Interviewer: The target is a treble clef zinc finger domain-containing protein from Bacillota.

Target sequence: MPQNQEKEVICMKRLTEQNKLINRFPEITEEFDAEKNTIDINSLSYGSGKKVWWKCPNCGQPWEAAIFNRTLNNQGCPYCASKNPKASAVNCVATRLPHLLPFWDYNRNGDVTPWNTCHQSHKKVWWICPDNSEHRYLASVQLRSKGFGKCPICKKEKRGQRKNKKRKGKE

Starting minibinder: GIEEFDPGMQRLLRRLLRALQTNISEAEEYLEFFYLFEEEGGFSNPRQRRIFRRILEEAERIIRRRRR

A model of the two together, with the target as the first chain:
Amino acid sequence: MPQNQEKEVICMKRLTEQNKLINRFPEITEEFDAEKNTIDINSLSYGSGKKVWWKCPNCGQPWEAAIFNRTLNNQGCPYCASKNPKASAVNCVATRLPHLLPFWDYNRNGDVTPWNTCHQSHKKVWWICPDNSEHRYLASVQLRSKGFGKCPICKKEKRGQRKNKKRKGKE
Amino acid sequence: GIEEFDPGMQRLLRRLLRALQTNISEAEEYLEFFYLFEEEGGFSNPRQRRIFRRILEEAERIIRRRRR
């Protein structure tokens, strides 16, 4: 089978009505980003390794993914993922939690910034304590977004002061 | 081996390997996908192409043995 004609015939036989992306997986074809893609969706099989642009119907963000990852691995939008979502302009700390920006420790966090960190991230980052700027501590972004993850140094100091007052100052 | 590929391809290759032991019809479905993937260009990296082809050839051998 070493002839050029056989290679072309094999390719044509492999793209069938049954294996076309639009026929086998019609529900994800609505997410195909026609404006960013130059490839004709009707020429693609569900098993293609080609990376194409998709647009998320939930968050509107575009992303690239190989067709087989969308079809056979059920890979969805990385920005809406329930675990470790990728940061975007709509879901980052700077956009969703602007009140926390003064307490982000930019020096200790380095390349990890409020613009490249998702507001729901379980990543622990360095914070500046709002009550004592000398207190620096690690806490997850997700817990801080919910009002938890407060300064542990302040908690330890308050607990110690309360116990000392009760034992020594009142007796 | 399989660790040479991206995580998506690793998942599919591991499903093939599992199906070869448990469900030959399912294994054949994964092979049809892998042939289709190759027909549309496959891997550009020659090392990945060689490893991939060896995996498919072993799968084909196993299926032939079981189909007797």
């Amino acid at each position: 089978m070493p002839q050029n004609q056989e290679k072309e015939v094999i390719c044509m036989k492999r793209l069938t009505e049954q294996n076309k992306l639009i026929n086998r997986f019609p529900e994800i074809t609505e997410e195909f980003d026609a404006e960013k893609n130059t490839i004709d969706i009707n020429s693609l099989s569900y098993g293609s390794g080609k990376k194409v642009w998709w647009k998320c119907p939930n968050c509107g963000q575009p992303w690239e993914a190989a067709i087989f990852n969308r079809t056979l691995n059920n890979q969805g939008c990385p920005y809406c993922a329930s675990k470790n979502p990728k940061a975007s302009a709509v879901n980052c700390v700077a956009t969703r939690l602007p009140h926390l920006l003064p307490f982000w420790d930019y020096n200790r966090n380095g390349d990890v910034t409020p613009w490249n960190t998702c507001h729901q991230s379980h990543k622990k980052v360095w914070w500046i304590c709002p009550d004592n700027s000398e207190h620096r501590y690690l806490a997850s972004v997700q817990l801080r977004s919910k009002g938890f993850g407060k300064c542990p140094i302040c908690k330890k100091e308050k607990r110690g002061q309360r116990k000392n007052k009760k034992r020594k100052g009142k007796e | 081996g399989i660790e040479e590929f991206d995580p998506g391809m690793q998942r599919l290759l591991r499903r093939l390997l599992r199906a070869l032991q448990t469900n030959i019809s399912e294994a054949e479905e994964y092979l049809e996908f892998f042939y289709l993937f190759e027909e549309e260009g496959g891997f550009s990296n020659p090392r990945q192409r060689r490893i991939f082809r060896r995996i498919l050839e072993e799968a084909e051998r196993i299926i032939r043995r079981r189909r007797r």

All structures and binding effects here are computed, and none has been tested experimentally.

What does R11P+F33S do to the binder?

Designer: Predicted binding is far weaker than for the starting design, with no reliable placement on the target. R11 in helix 1 only grazes target N69 and N73, while F33 in helix 2 rests against target G47, F68 and L72. Proline may distort its helix, and serine gives up aromatic packing, but this mutant cannot separate the two effects.

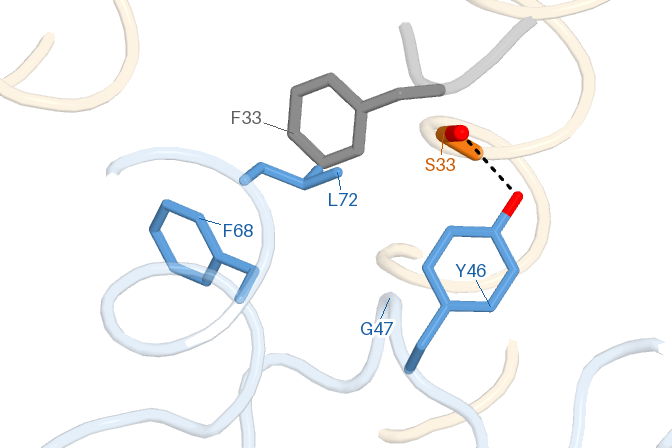
F33S near target Y46, G47, F68 and L72, with the old side chain gray, the new one orange and target residues blue. Here and below, any dashes link polar atoms that lie close in one sampled model; the discussion ignores those that don't recur across predictions.

Interviewer: What about L36S, in helix 2?

Designer: It comes out behind the starting design in the prediction. Leucine lies against target N19, S45 and Y46, and a small polar serine probably cannot cover that surface. The mutant's position is too uncertain to assign new contacts.

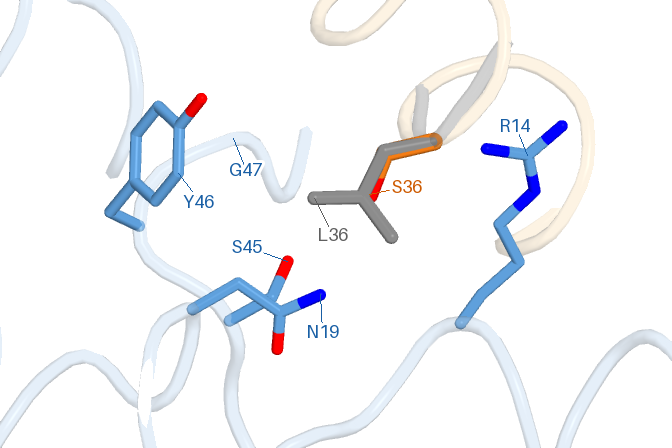
L36S laid onto the earlier pose, beside target N19, S45 and Y46.

Interviewer: How does L12F+F33G+L36R fare?

Designer: Predicted affinity falls sharply, and no dependable pose emerges. L12 in helix 1 normally nestles against target F68, L72 and N73, where phenylalanine may be too bulky. Glycine can also loosen helix 2, and arginine puts a charge where leucine packed. Any of these could contribute.

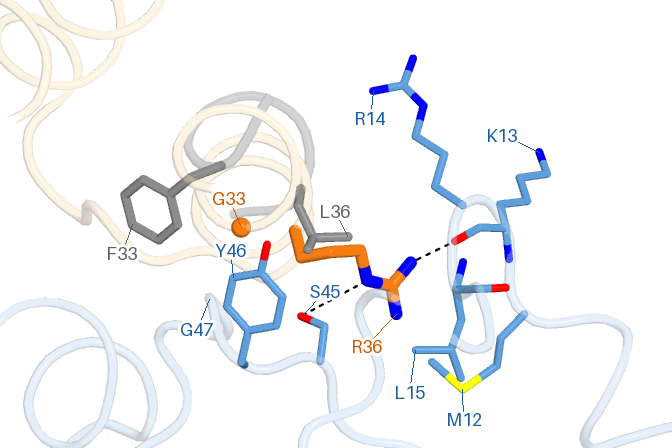
L36R and F33G with target R14, S45, Y46 and G47.

Interviewer: And L12T alone?

Designer: The predicted effect is negative, and the binding geometry becomes uncertain. Threonine is shorter and more polar than leucine, so I infer that the patch around target F68 and L72 prefers more hydrocarbon.

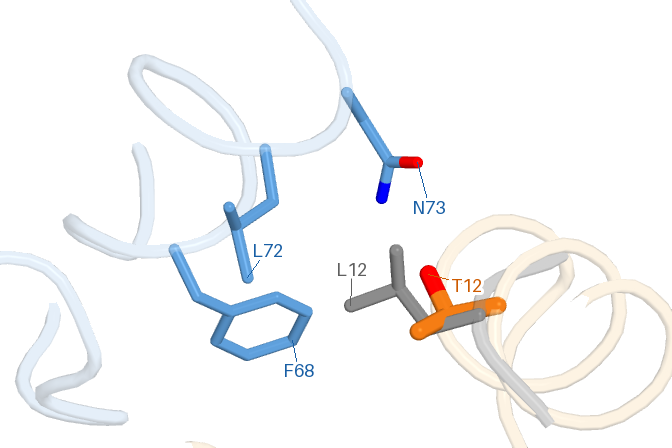
L12T superimposed on the earlier pose, facing target F68, L72 and N73.

Interviewer: What happens with R11S?

Designer: Predicted binding is essentially unchanged, so the starting design remains the running best. Arginine brushes target N69 and N73, and serine still skims N73. That side chain seems dispensable, which suggests the loss with R11P+F33S comes from proline itself, F33S, or both.

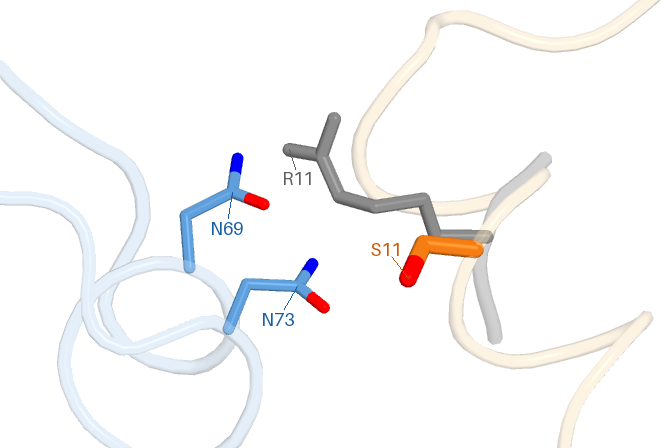
R11S beside target N69 and N73.

Interviewer: Where does L12R+E39W+E40N land?

Designer: Far behind in the prediction, without a trustworthy pose. In the running best, helix 2 sets E39 against target R14, while E40 hydrogen-bonds to target S45 and S48. The mutant removes both negative charges and brings arginine to the nonpolar patch facing binder position 12. Their separate costs are unknown.

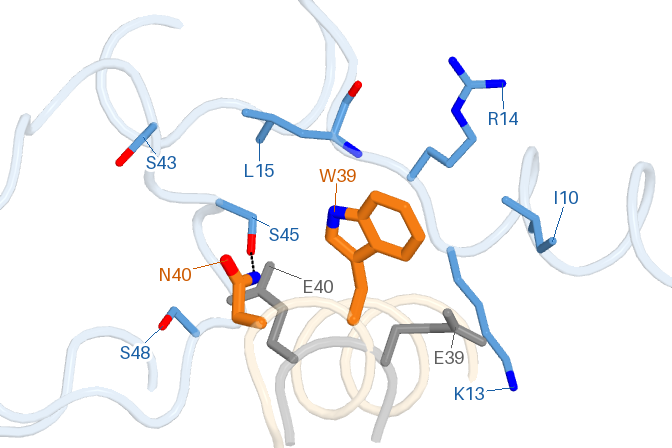
E40N and E39W near target R14, S45 and S48.

Interviewer: What is the result for L36A+E39D?

Designer: Predicted affinity falls, and the binder has no well-defined placement. Both side chains get shorter. Alanine may lose leucine's reach toward target N19 and Y46, while aspartate keeps the charge but may meet target R14 less easily.

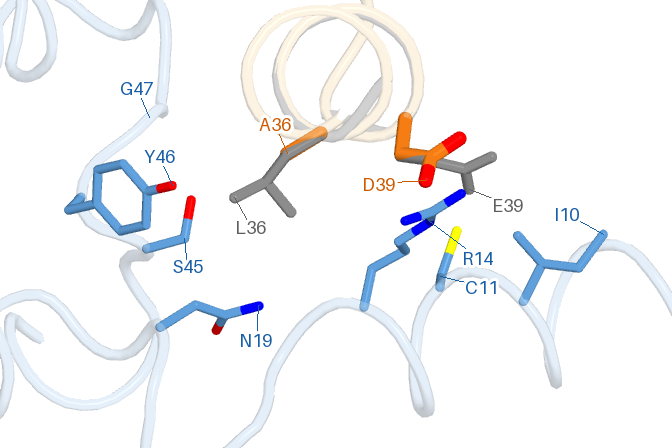
L36A and E39D laid onto the earlier pose, with target R14, N19, S45 and Y46.

Interviewer: And for Y35Q+L36Q+E39W?

Designer: Predicted binding is weaker, and the new contacts cannot be read reliably. Y35 in helix 2 has no consistent partner in the starting design. Glutamine makes position 36 polar, and tryptophan replaces the acid beside target R14. This fits a need for L36, although only L36S isolates that position.

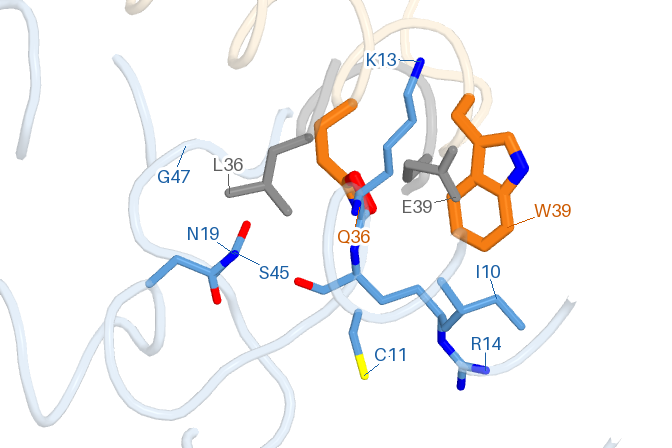
L36Q and E39W among target R14, N19, S45 and G47.

Interviewer: What does L12K+E40H do?

Designer: Its predicted effect is strongly negative, leaving the pose unresolved. Lysine would put a charge by target F68 and L72, and histidine may not reproduce glutamate's hydrogen bonds to target S45 and S48. Both helices could be losing their footing at once.

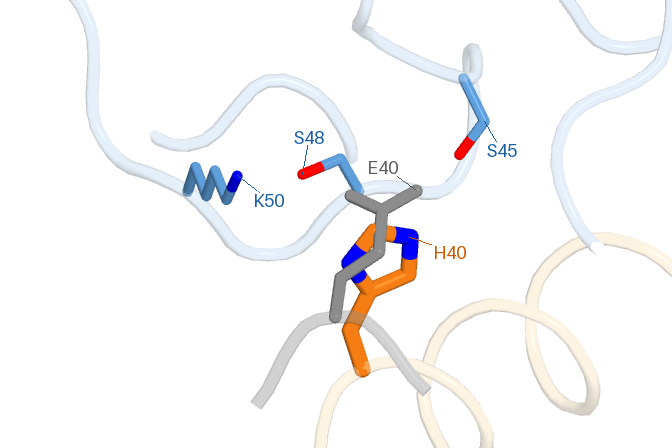
E40H beside target S45, S48 and K50.

Interviewer: How about L12I?

Designer: Predicted affinity rises, and this mutant becomes the running best. Isoleucine meets target F68, L72 and N73 just as leucine does, so the contacts alone don't explain the gain. Its shape may fit more snugly. Threonine branches at the same carbon yet falls behind, suggesting that nonpolar bulk matters too.

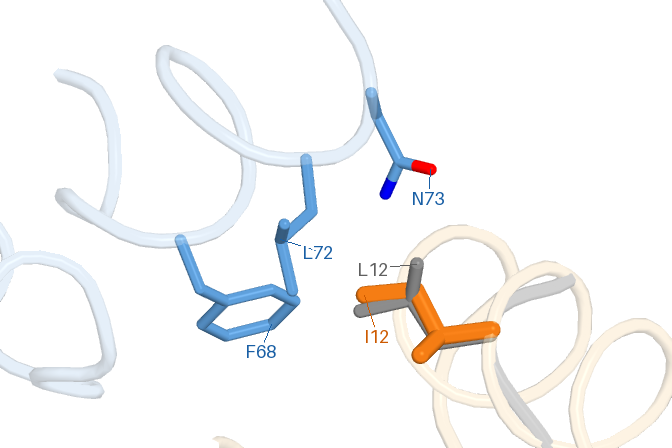
L12I against target F68, L72 and N73, with the old binder laid onto the new pose.

Interviewer: With I12 carried forward, what does F37S+E40Y do?

Designer: Predicted binding is much weaker. F37 in helix 2 lies against target G49 and F68, whereas serine only grazes target G47. Tyrosine at 40 loses the hydrogen bonds to target S45 and S48 and finds no lasting partner. The binder shifts, and a new contact between its L36 and target G47 apparently cannot compensate.

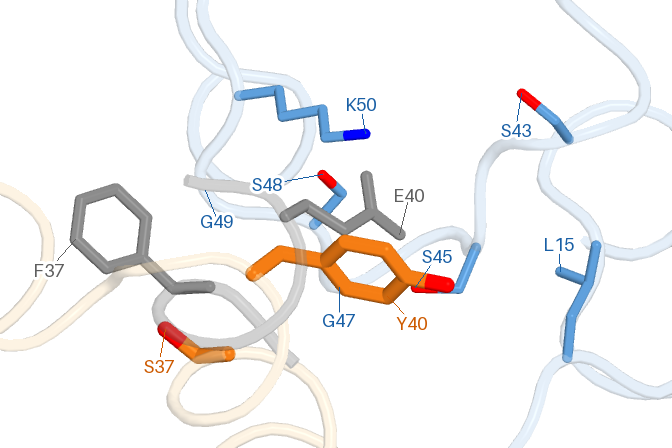
E40Y and F37S near target S45, G47, S48 and G49.

Interviewer: What about E32K+Y35N?

Designer: That pair comes out behind in the prediction. In the running best, Y35 now leans on target C11 and M12, and E32, also in helix 2, lightly touches target N19 and Y46. Neither replacement keeps a steady contact, so losing these peripheral interactions may account for the drop.

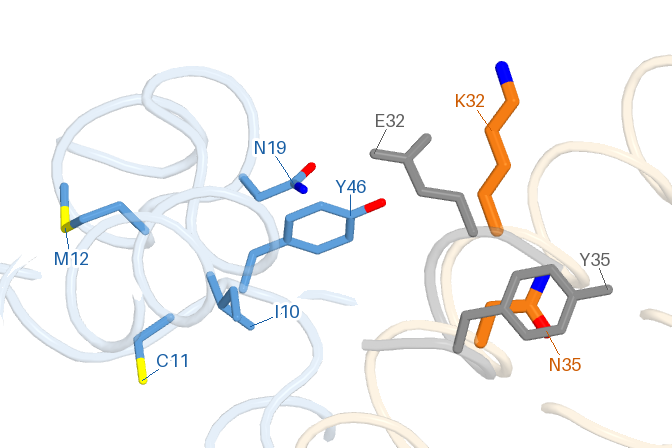
Y35N and E32K with target C11, M12, N19 and Y46.

Interviewer: And F33A?

Designer: Predicted affinity stays about level, and the running best keeps F33. The ring contacts target G47, F68 and L72, while alanine contacts target Y46 and L72. A large aromatic side chain therefore seems optional here. The earlier losses involving F33S and F33G cannot simply be blamed on the missing ring.

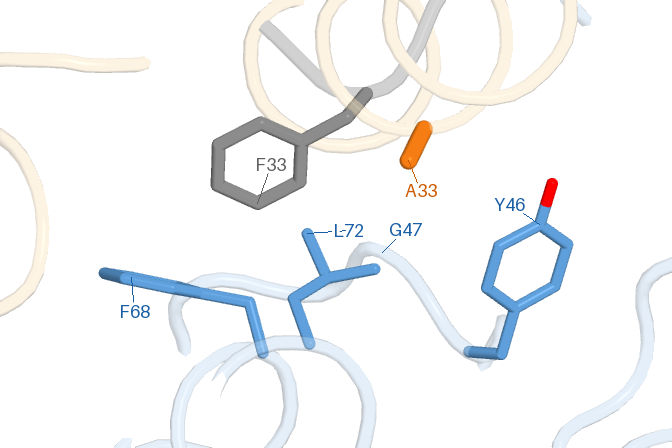
F33A among target Y46, G47, F68 and L72.

Interviewer: How does G8Q+E40L compare?

Designer: It falls far behind in the prediction, with no convincing pose. The backbone of G8 in helix 1 hydrogen-bonds to target N73, and adding a side chain could crowd that approach. Leucine at 40 cannot make glutamate's hydrogen bonds to target S45 and S48. Either mutation could be responsible.

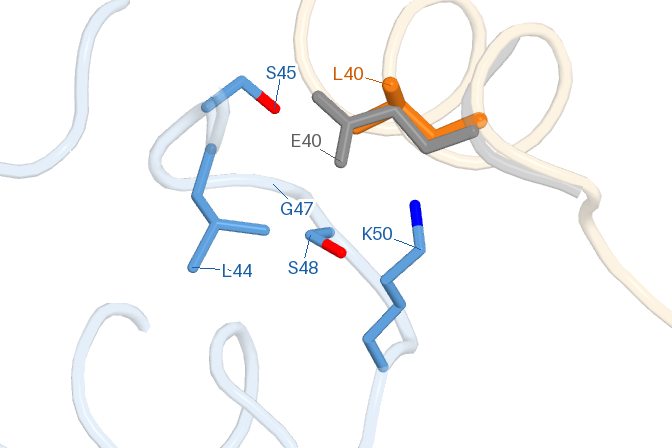
E40L placed on the earlier pose, near target S45, S48 and K50.

Interviewer: What comes of R15I+E40D?

Designer: The predicted effect is positive, making this the running best. Aspartate gives up the bonds to target S45, keeps one to target S48 and gains a salt bridge with target K50. Binder Y35 and L36 also pick up contacts with target R14, and L36 reaches target G47.

In helix 1, R15 had hydrogen-bonded to target N73 and the backbone of target L72, whereas isoleucine has no stable contact. The new salt bridge is a plausible contributor, but neither mutation is isolated.

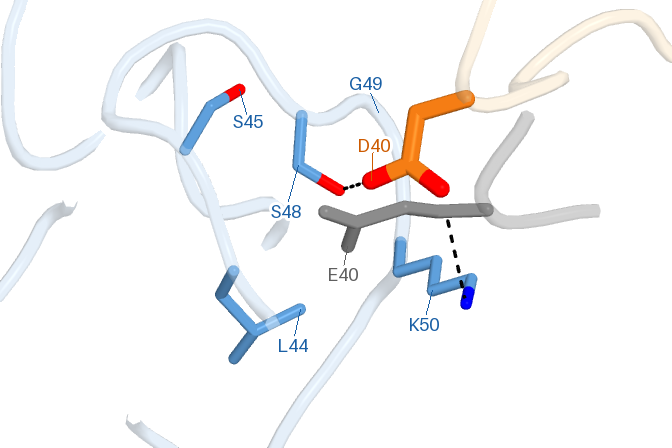
E40D beside target S45, S48, G49 and K50.

Interviewer: On that background, what does L36S+F37I do?

Designer: Predicted affinity falls steeply, and the binder's placement becomes unreliable. In the running best, L36 spans target R14, N19, S45, Y46 and G47, a lot for serine to replace. Isoleucine may also miss the flat ring's fit against target G49 and F68. L36S is unfavorable alone in the starting design, but the share due to F37I is unknown.

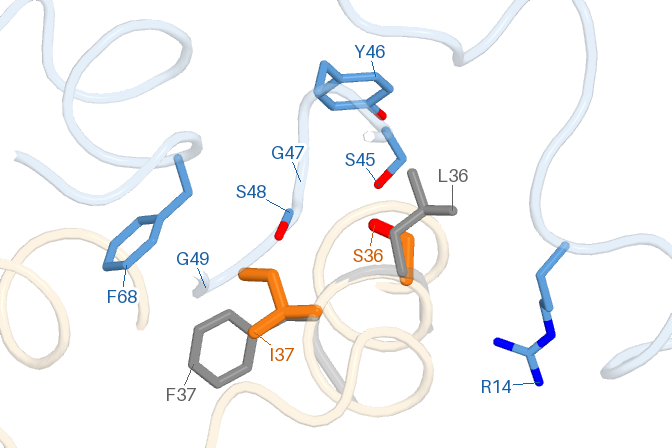
L36S and F37I laid onto the earlier pose, with target S45, Y46, G49 and F68.

Interviewer: And I15R+Y35E+F37Y?

Designer: Predicted binding is stronger, and all three mutations carry forward. Restoring R15 recovers its hydrogen bonds to target N73 and the backbone of target L72. Tyrosine at 37 preserves the aromatic packing against target G49 and F68, while glutamate at 35 loses the contact with target R14. The recovered bonds may help, but no single mutation can take the credit.

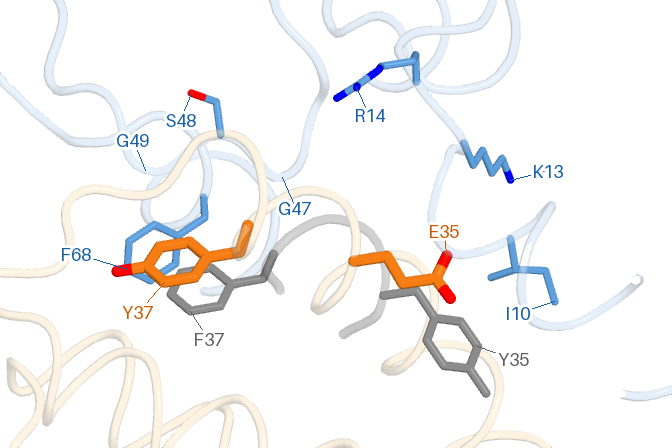
F37Y and Y35E near target R14, G49 and F68.

Interviewer: Which design is best overall?

Designer: That last mutant, whose predicted binding is far stronger than the starting design's and whose interface is modeled with confidence. Its net mutations are L12I+Y35E+F37Y+E40D.

Final sequence: GIEEFDPGMQRILRRLLRALQTNISEAEEYLEFFELYEEDGGFSNPRQRRIFRRILEEAERIIRRRRR

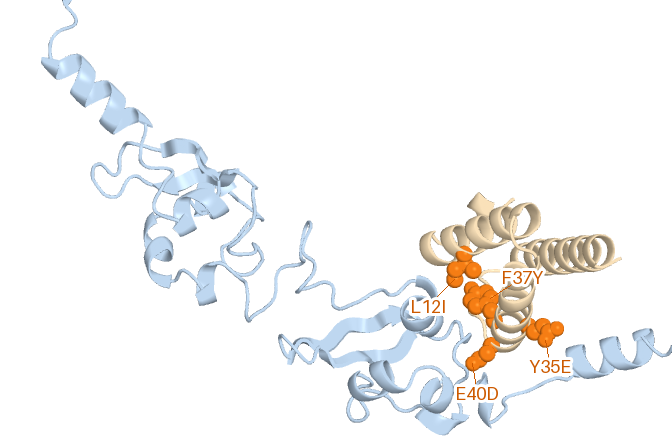
The whole final complex, with the target pale blue, the binder pale orange and side chains that differ from the start as orange spheres.

Interviewer: So what does this target want from a binder?

Designer: The predictions favor nonpolar packing bordered by hydrogen bonds and salt bridges. On helix 1, position 12 suits an aliphatic side chain against target F68 and L72, with isoleucine ahead of leucine. Binder M9 adds packing on target F68, while the G8 backbone and R15 hold target N73.

On helix 2, they favor leucine at 36 along target S45, Y46 and G47, and probably an aromatic ring at 37 over target G49 and F68. Position 40 appears to want an acid, with aspartate reaching target S48 and K50. In the final model, binder E39 also forms a salt bridge with target R14, and E32 hydrogen-bonds to target Y46. There is room for serine at 11 or alanine at 33.

The clearest thing to avoid is a smaller polar residue at 12 or 36, since each lowers predicted affinity on its own. Proline at 11, positive charge at 12 and loss of the acid at 40 also look unfavorable, though that evidence comes only from combined mutations.